An arginine sticks out from one helix of a YkgJ family cysteine cluster protein from Geobacteraceae, a positive charge beside a stretch of leucine, proline and valine. That protein is our target, and the binder is a nanobody. Because every structure and binding outcome here is a model prediction, experiments could tell a different story.

The target: MNDQNVWHAAVAAITGQYHRLPQPVRAMLREKGGAICSAKEELHRLAHEMGSSVICASCGGECCLRGKYHFTVADLLIYRSTNAELFEPRFGRDFCPYLGDAGCLMQPSLRPFNCITFNCERVEGLWEPERIEEFYRRERELRRLYNELEVALGSQVRQGLLMGQSD

The starting nanobody: QVQLVESGGGLVQAGGSLRLSCVVSGSNSGNYLYGWYRQAPGKQRELVAAITSRGDTSYVDSVKGRFTISKDNAKKTVYLQMNSLKPEDTADYFCNLEQLFTLNGEVWGQGTQVTVSS

Modelled complex:
């Protein structure tokens, strides 16, 4: 079964489950998802202010080689709870399927945990120590929010959407 | 392997009550959703009521105030209490268990017939 078919089947299944959830559960997802999105925006703002976009533009996205498995069930649920338009992955390349011609197909506030929190040595090596400390303090806050979501919905929500289904 | 067995259906006069039971055999874990669905002849199966592992419930508008879904964890049983029954409630009723946020968690019972006569 190819990645495109696995993706569409998984998206349909989780979307169906989302719409069958009782309203209190959907409301909790909106609340926790919103907090997660806000925390991701702050992490992106910090990295951008410290020049990450310039370095990443010059390196060609080497760190994105493993991105296929970073998009989780939780990430899809956040898309559904915020009514954000879901992108179409570009499978069949040696790059992250979520990388488009103009960069990542996902807005920073909707990127997976592993994507928004990762800084390679080239990027992080340019940062002042106090800014590095601030970034990882906020990373720990985002990690806490994800743990809260996992406690509420089960550990399966942290599993990659394509994990164990791409044969 | 989880199996679901419904019971409690039958013939009842309009205005009457029935309680459907869904006995769960096997083990289930994590975050799940039990649902009662119904299907009248020639119509699509519709979700009537649902209850999560935490006890959150939902109902389709046509049964709100008349039907109550509940569960008894000790007896591994999910109930649908149906009061003030109407002829339009006539259908096959099915119990469903869905393991939330996975692709392979859904299980169906065989169904139990409810007929409401005027």
């Amino acid at each position: 079964m190819n990645d495109q078919n696995v993706w569409h089947a998984a998206v349909a299944a989780i979307t169906g489950q989302y719409h069958r959830l009782p309203q209190p559960v959907r409301a909790m997802l909106r609340e926790k998802g919103g907090a997660i999105c806000s925390a991701k925006e702050e992490l992106h703002r910090l990295a951008h202010e410290m020049g990450s976009s310039v370095i990443c533009a010059s390196c060609g996205g080497e760190c994105c080689l493993r991105g296929k498995y970073h998009f989780t069930v939780a990430d899809l649920l956040i898309y559904r709870s915020t009514n954000a338009e879901l992108f179409e992955p570009r499978f069949g390349r040696d790059f992250c399927p979520y990388l488009g011609d103009a960069g990542c197909l996902m807005q920073p506030s909707l990127r997976p945990f592993n994507c928004i929190t990762f800084n390679c040595e080239r990027v992080e090596g340019l940062w002042e120590p106090e800014r590095i400390e601030e970034f990882y303090r906020r990373e720990r806050e985002l990690r806490r929010l994800y743990n809260e979501l996992e406690v509420a919905l089960g550990s399966q929500v942290r599993q990659g959407l394509l994990m164990g289904q791409s044969d | 392997q989880v199996q679901l067995v419904e019971s409690g259906g039958g013939l009842v006069q309009a205005g009457g009550s029935l309680r459907l039971s869904c006995v769960v055999s096997g083990s289930n874990s994590g975050n799940y959703l039990y649902g009662w669905y119904r299907q009248a002849p020639g119509k699509q199966r519709e979700l009537v009521a649902a209850i999560t592992s935490r006890g959150d419930t939902s109902y389709v508008d046509s049964v709100k105030g008349r039907f109550t879904i509940s569960k008894d964890n000790a007896k591994k049983t999910v109930y649908l209490q149906m009061n003030s029954l109407k002829p339009e409630d006539t259908a096959d009723y099915f119990c469903n268990l869905e393991q939330l946020f996975t692709l392979n968690g859904e299980v169906w019972g065989q169904g139990t017939q409810v007929t409401v006569s005027s």

Numbering runs sequentially along each chain, without an antibody scheme. At the outset, binder E98 forms a salt bridge with that arginine, target R20. The rest of CDR3 lies around target Q17, CDR2 covers target P22, and CDR1 reaches target L153. Each step mutates the working design, the best so far.

We begin with S58G/L100F. In CDR2, S58 rests on target P22, while L100 in CDR3 lies against target L21. The model predicts impaired binding. F100 adds contact with target L153 and a backbone hydrogen bond to Q156, but G58 only grazes P22. Lost cover on the proline may outweigh the gains, though the mutations can't be separated.

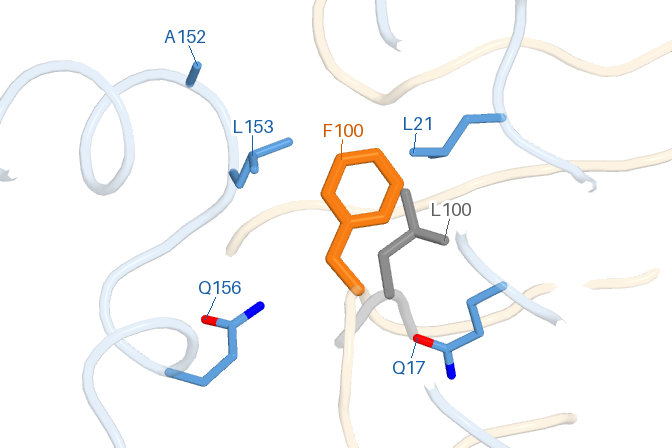
L100F near target Q17, L21, L153 and Q156, with the old side chain in gray, the new in orange and target residues in blue. In every panel, a dashed line is a polar contact in that particular model; some don't hold up in repeat predictions, and the text doesn't count them.

R54M/D56W/L100Y replaces R54, which skims target A152, D56, which touches target P22 and V25, and L100 again. In the model, this appears to impair binding severely. No reliable bound arrangement emerges, so crowding by the new rings is only a guess.

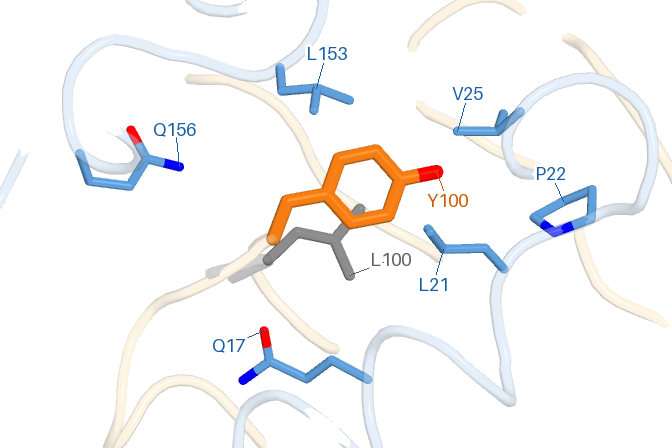
L100Y among target Q17, L21, L153 and Q156.

D56F/E98S/L103Y changes D56, the E98 that bonds with target Q17 and R20, and L103, which meets target A10 and Q165. In this binder, the trio sharply reduces predicted binding. Again the model cannot place the nanobody with confidence. Serine gives up the salt bridge with little to offer instead, and the rings may be too large.

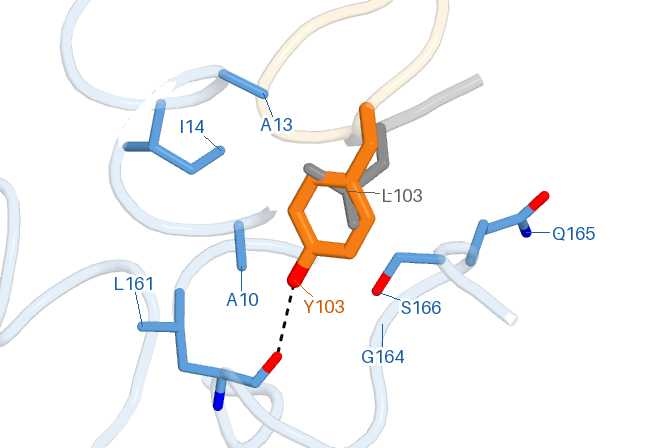
L103Y near target A10, A13 and Q165.

Next comes N31T/L103I. In CDR1, N31 touches target L153 and hydrogen bonds to its backbone, while L103 sits by target A10 and Q165. This variant may well bind more tightly, the model suggests, and it becomes the working design. T31 keeps asparagine's contacts and I103 also reaches target A9. Binder F101 leaves target L21 but gains a backbone hydrogen bond to Q156. The new side chains both branch close to the backbone, which may help them fit shallow surfaces.

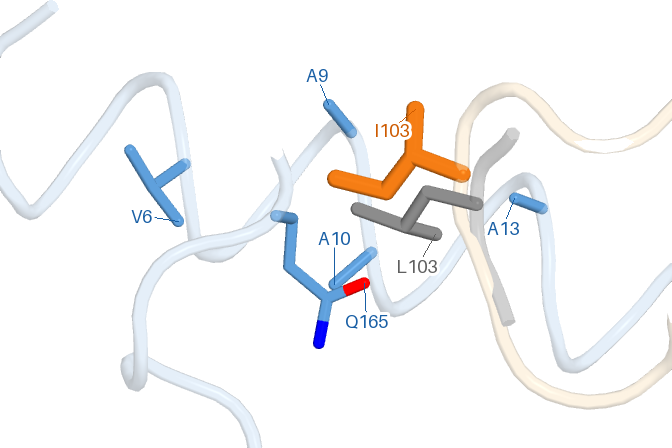
L103I beside target A9, A10 and Q165.

T31S/L33K/D56I alters T31 on target L153, L33 on target R20 and P22, and D56 on P22 and V25. The nanobody is predicted to be less able to bind. S31 keeps the hydrogen bond and adds another to target Q156, but no longer nestles against L153. I56 gains target P24. K33 loses P22 and puts a positive charge beside R20, a plausible liability.

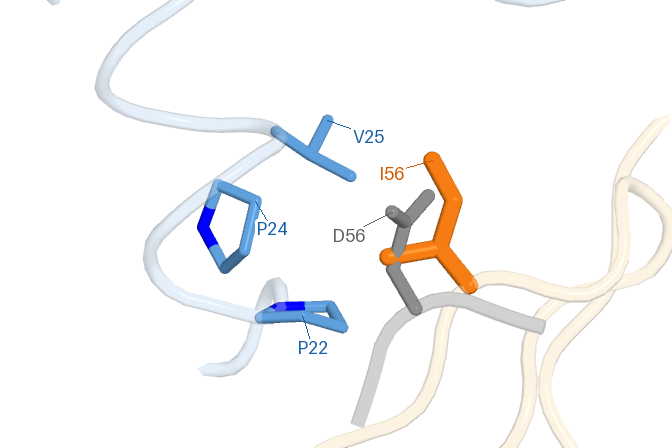
D56I facing target P22, P24 and V25.

T52L/D56S/S58D reworks CDR2, where all the old residues touch target P22 and D56 also meets V25. The modelled grip tightens, and these mutations are carried forward. L52 lightly brushes target L21, V25, A152 and L153, and S56 stays on P22. D58 keeps P22 and accepts a hydrogen bond from the backbone of target Q23. That new bond may anchor the loop, although the gain belongs to the set.

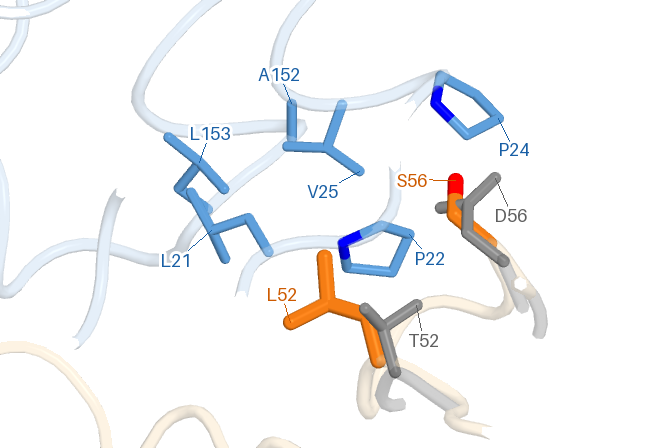
D56S and T52L around target L21, P22, V25 and L153.

In N28I/E98L/Q99I, N28 has no lasting target contact, E98 touches target Q17 and pairs with R20, and Q99 grazes Q17. The prediction is improved binding, so this becomes the working design. L98 lies against Q17 and R20, while binder Y37, in the framework, and N96 now hydrogen bond to R20. Binder R54 also settles on target L153. Leucine may suit the arginine's greasy stem while leaving its charged tip to other partners. I28 and I99 add no contacts that explain the gain.

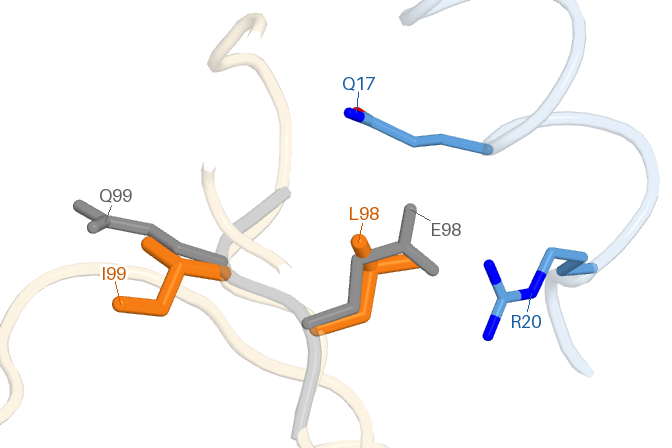
E98L and Q99I next to target Q17 and R20.

L52F/E106V changes L52, loosely set among target L21, P22, V25, A152 and L153, and CDR3's E106, which has a salt bridge to target R20. The pair appears to impair binding in the model. F52 presses on P22 and V25, but V106 makes no lasting contact, and the bonds from binder Y37 and N96 to R20 vanish. With position 98 now neutral, E106 may be what holds the arginine in place.

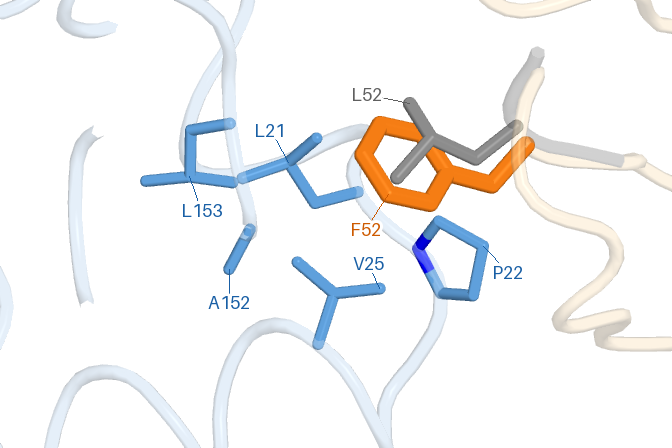
L52F among target L21, P22, V25 and L153.

T31H/S56N swaps T31, bonded to the backbone of target L153, and S56, on target P22. Predicted binding falls steeply. H31 touches target L153 and G154 but loses the hydrogen bond, while N56 adds target V25. Binder L98 and L100 also slip off target R20 and Q17, respectively. Histidine may be too bulky to bond where asparagine, threonine and serine all can.

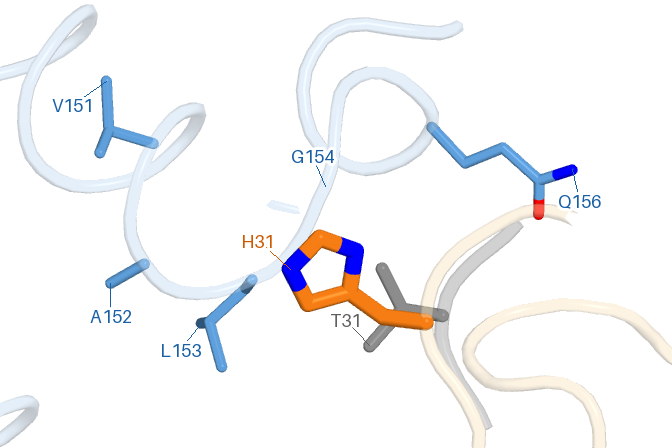
T31H near target L153, G154 and Q156.

D58S/I99Q/I103L restores starting residues. D58 bonds to the backbone of target Q23, I99 grazes target Q17, and I103 touches target A9, A10 and Q165, with a backbone hydrogen bond to the last. The variant is expected to bind less tightly. S58 loses Q23, L103 loses A9 and the Q165 bond, and Q99 grazes Q17 as before. The contacts point to positions 58 and 103 as the likelier causes.

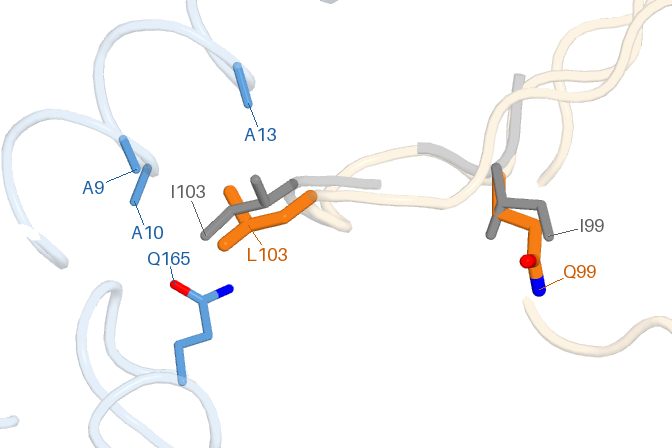
I103L and I99Q, shown with target A9, A10, A13 and Q165.

Y34F/L52T/D58A changes Y34, which has no steady hold on the target, along with the loosely seated L52 and the D58 bonded to target Q23. The model leaves this nanobody far less able to bind. F34 stays out of contact, and T52 and A58 touch only target P22. Losing the Q23 bond and leucine's reach may destabilize CDR2, though an internal role for Y34 can't be excluded.

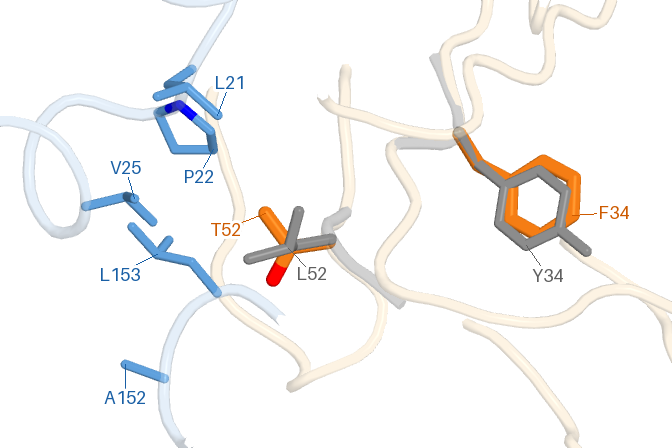
L52T and Y34F, shown with target L21, P22, V25 and L153.

G30P/L52F/L100E takes G30, clear of the target, L52 in its hydrophobic hollow, and L100, against target Q17 and L21. The computed grip loosens greatly. P30 stays clear, F52 meets target V25 and L153, and E100 trades its old partners for target Q156. Binder T31 and R54 lose their hydrogen bonds to the backbone of target L153 and V151. A charge probably suits L21 poorly, and proline may distort CDR1.

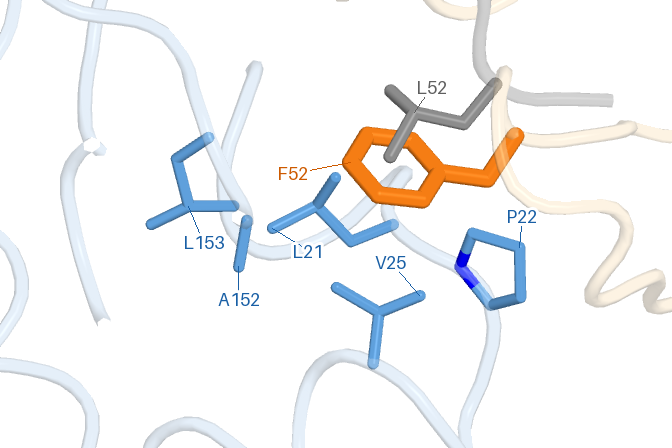
L52F between target L21, V25, A152 and L153.

With D58G/L100Y, the residues replaced are D58, on target P22 and Q23, and L100, on target Q17 and L21. The model predicts badly impaired binding and finds no convincing complex. Glycine cannot supply aspartate's hydrogen bond, and every variant with a ring at 100 has fared worse, hinting that leucine's shape fits better.

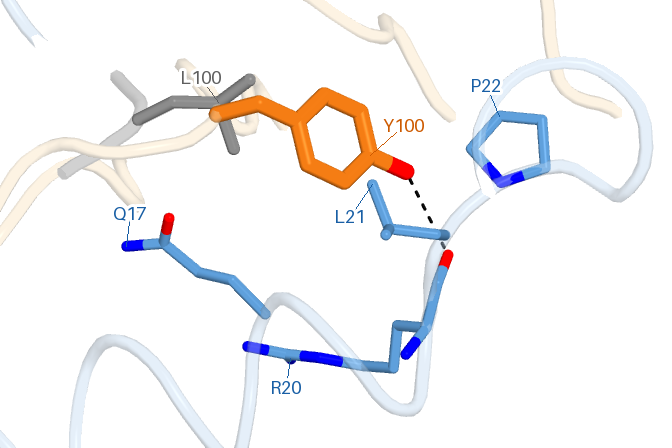
L100Y beside target Q17, R20 and L21.

G30T/D58S/I103M revisits the noncontacting G30, D58 at target Q23, and I103 at target A9, A10 and Q165. This appears to weaken modelled binding. T30 gains target Q156, but S58 loses Q23. M103 keeps isoleucine's neighbors without the backbone bond to Q165. The added contact seemingly doesn't repay the lost hydrogen bonds.

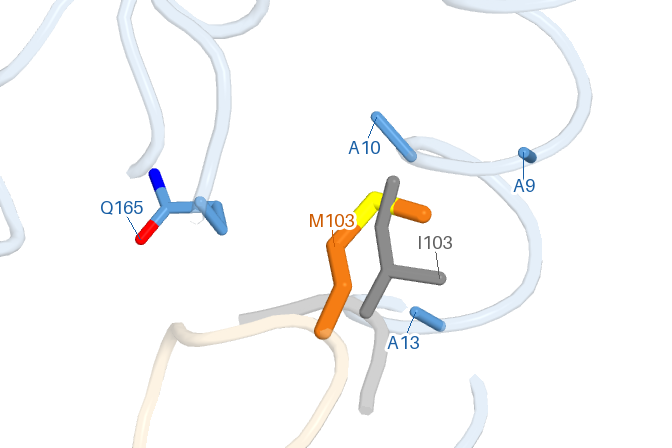
I103M against target A9, A10 and Q165.

S56H/T57S/D58F mutates a run of CDR2: S56 on target P22, T57 skimming P22 and P24, and D58 on P22 and Q23. Together they greatly reduce predicted binding. H56 and S57 have no lasting contact, F58 retains only P22, and binder L33 comes off target R20. Rings seem a poor substitute for small polar groups here.

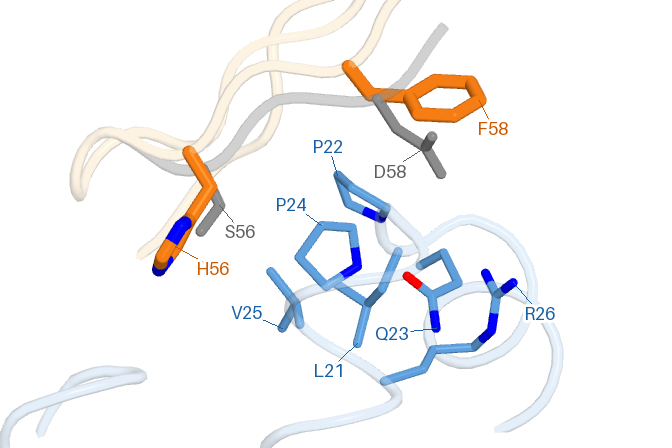
D58F and S56H near target P22, Q23, P24 and V25.

T57V/F101L replaces T57, at the edge of target P22 and P24, and CDR3's F101. That ring sits among target V73, L77, L153, Q156 and V157, while its backbone bonds to Q17 and Q165. The variant is expected to bind far less tightly. V57 grazes the same prolines, but L101 loses L77, L153 and the Q165 bond. Leucine is probably too small to fill the pocket.

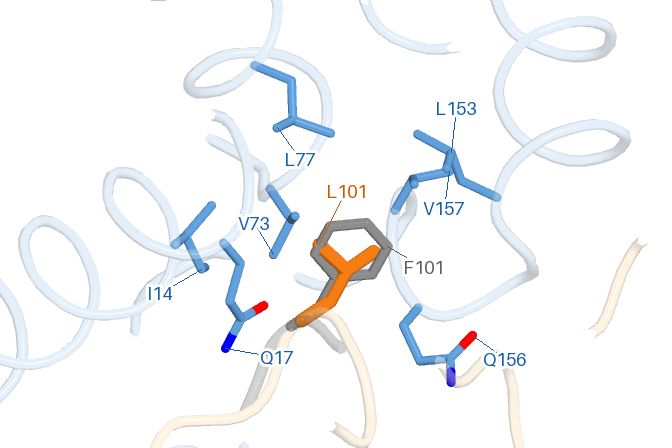
F101L among target V73, L77, L153 and V157.

The best design overall carries N28I/N31T/T52L/D56S/S58D/E98L/Q99I/L103I. It has a confidently modelled interface and is predicted to bind far better than the start.

Its sequence: QVQLVESGGGLVQAGGSLRLSCVVSGSISGTYLYGWYRQAPGKQRELVAAILSRGSTDYVDSVKGRFTISKDNAKKTVYLQMNSLKPEDTADYFCNLLILFTINGEVWGQGTQVTVSS

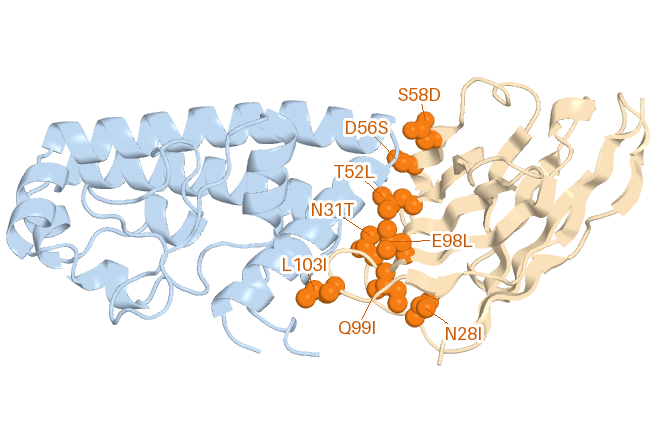
The final complex, with the target in pale blue, the binder in pale orange and side chains that differ from the start as orange spheres.

So what does this target want? Mutations came in groups, so each preference is an inference. The predictions favor a hydrophobic CDR3: phenylalanine at 101 for the pocket around target L77 and L153, leucine at 100 against L21, and isoleucine at 103 beside A9 and A10. Backbone hydrogen bonds tie that loop to target Q17 and Q165. For target R20, they favor binder L33 and L98 alongside it, with Y37, N96 and the acidic E106 as polar partners.

Elsewhere they favor small side chains that bond to the target's backbone, threonine at 31 for L153 and aspartate at 58 for Q23, with binder R54 reaching V151. Around target P22, they prefer leucine at 52 and serine at 56. They disfavor rings at binder positions 31, 52, 56, 58, 100 and 103, a charge at 33 or 100, a smaller residue at 101, and trading a hydrogen bond to the target's backbone for extra surface contact.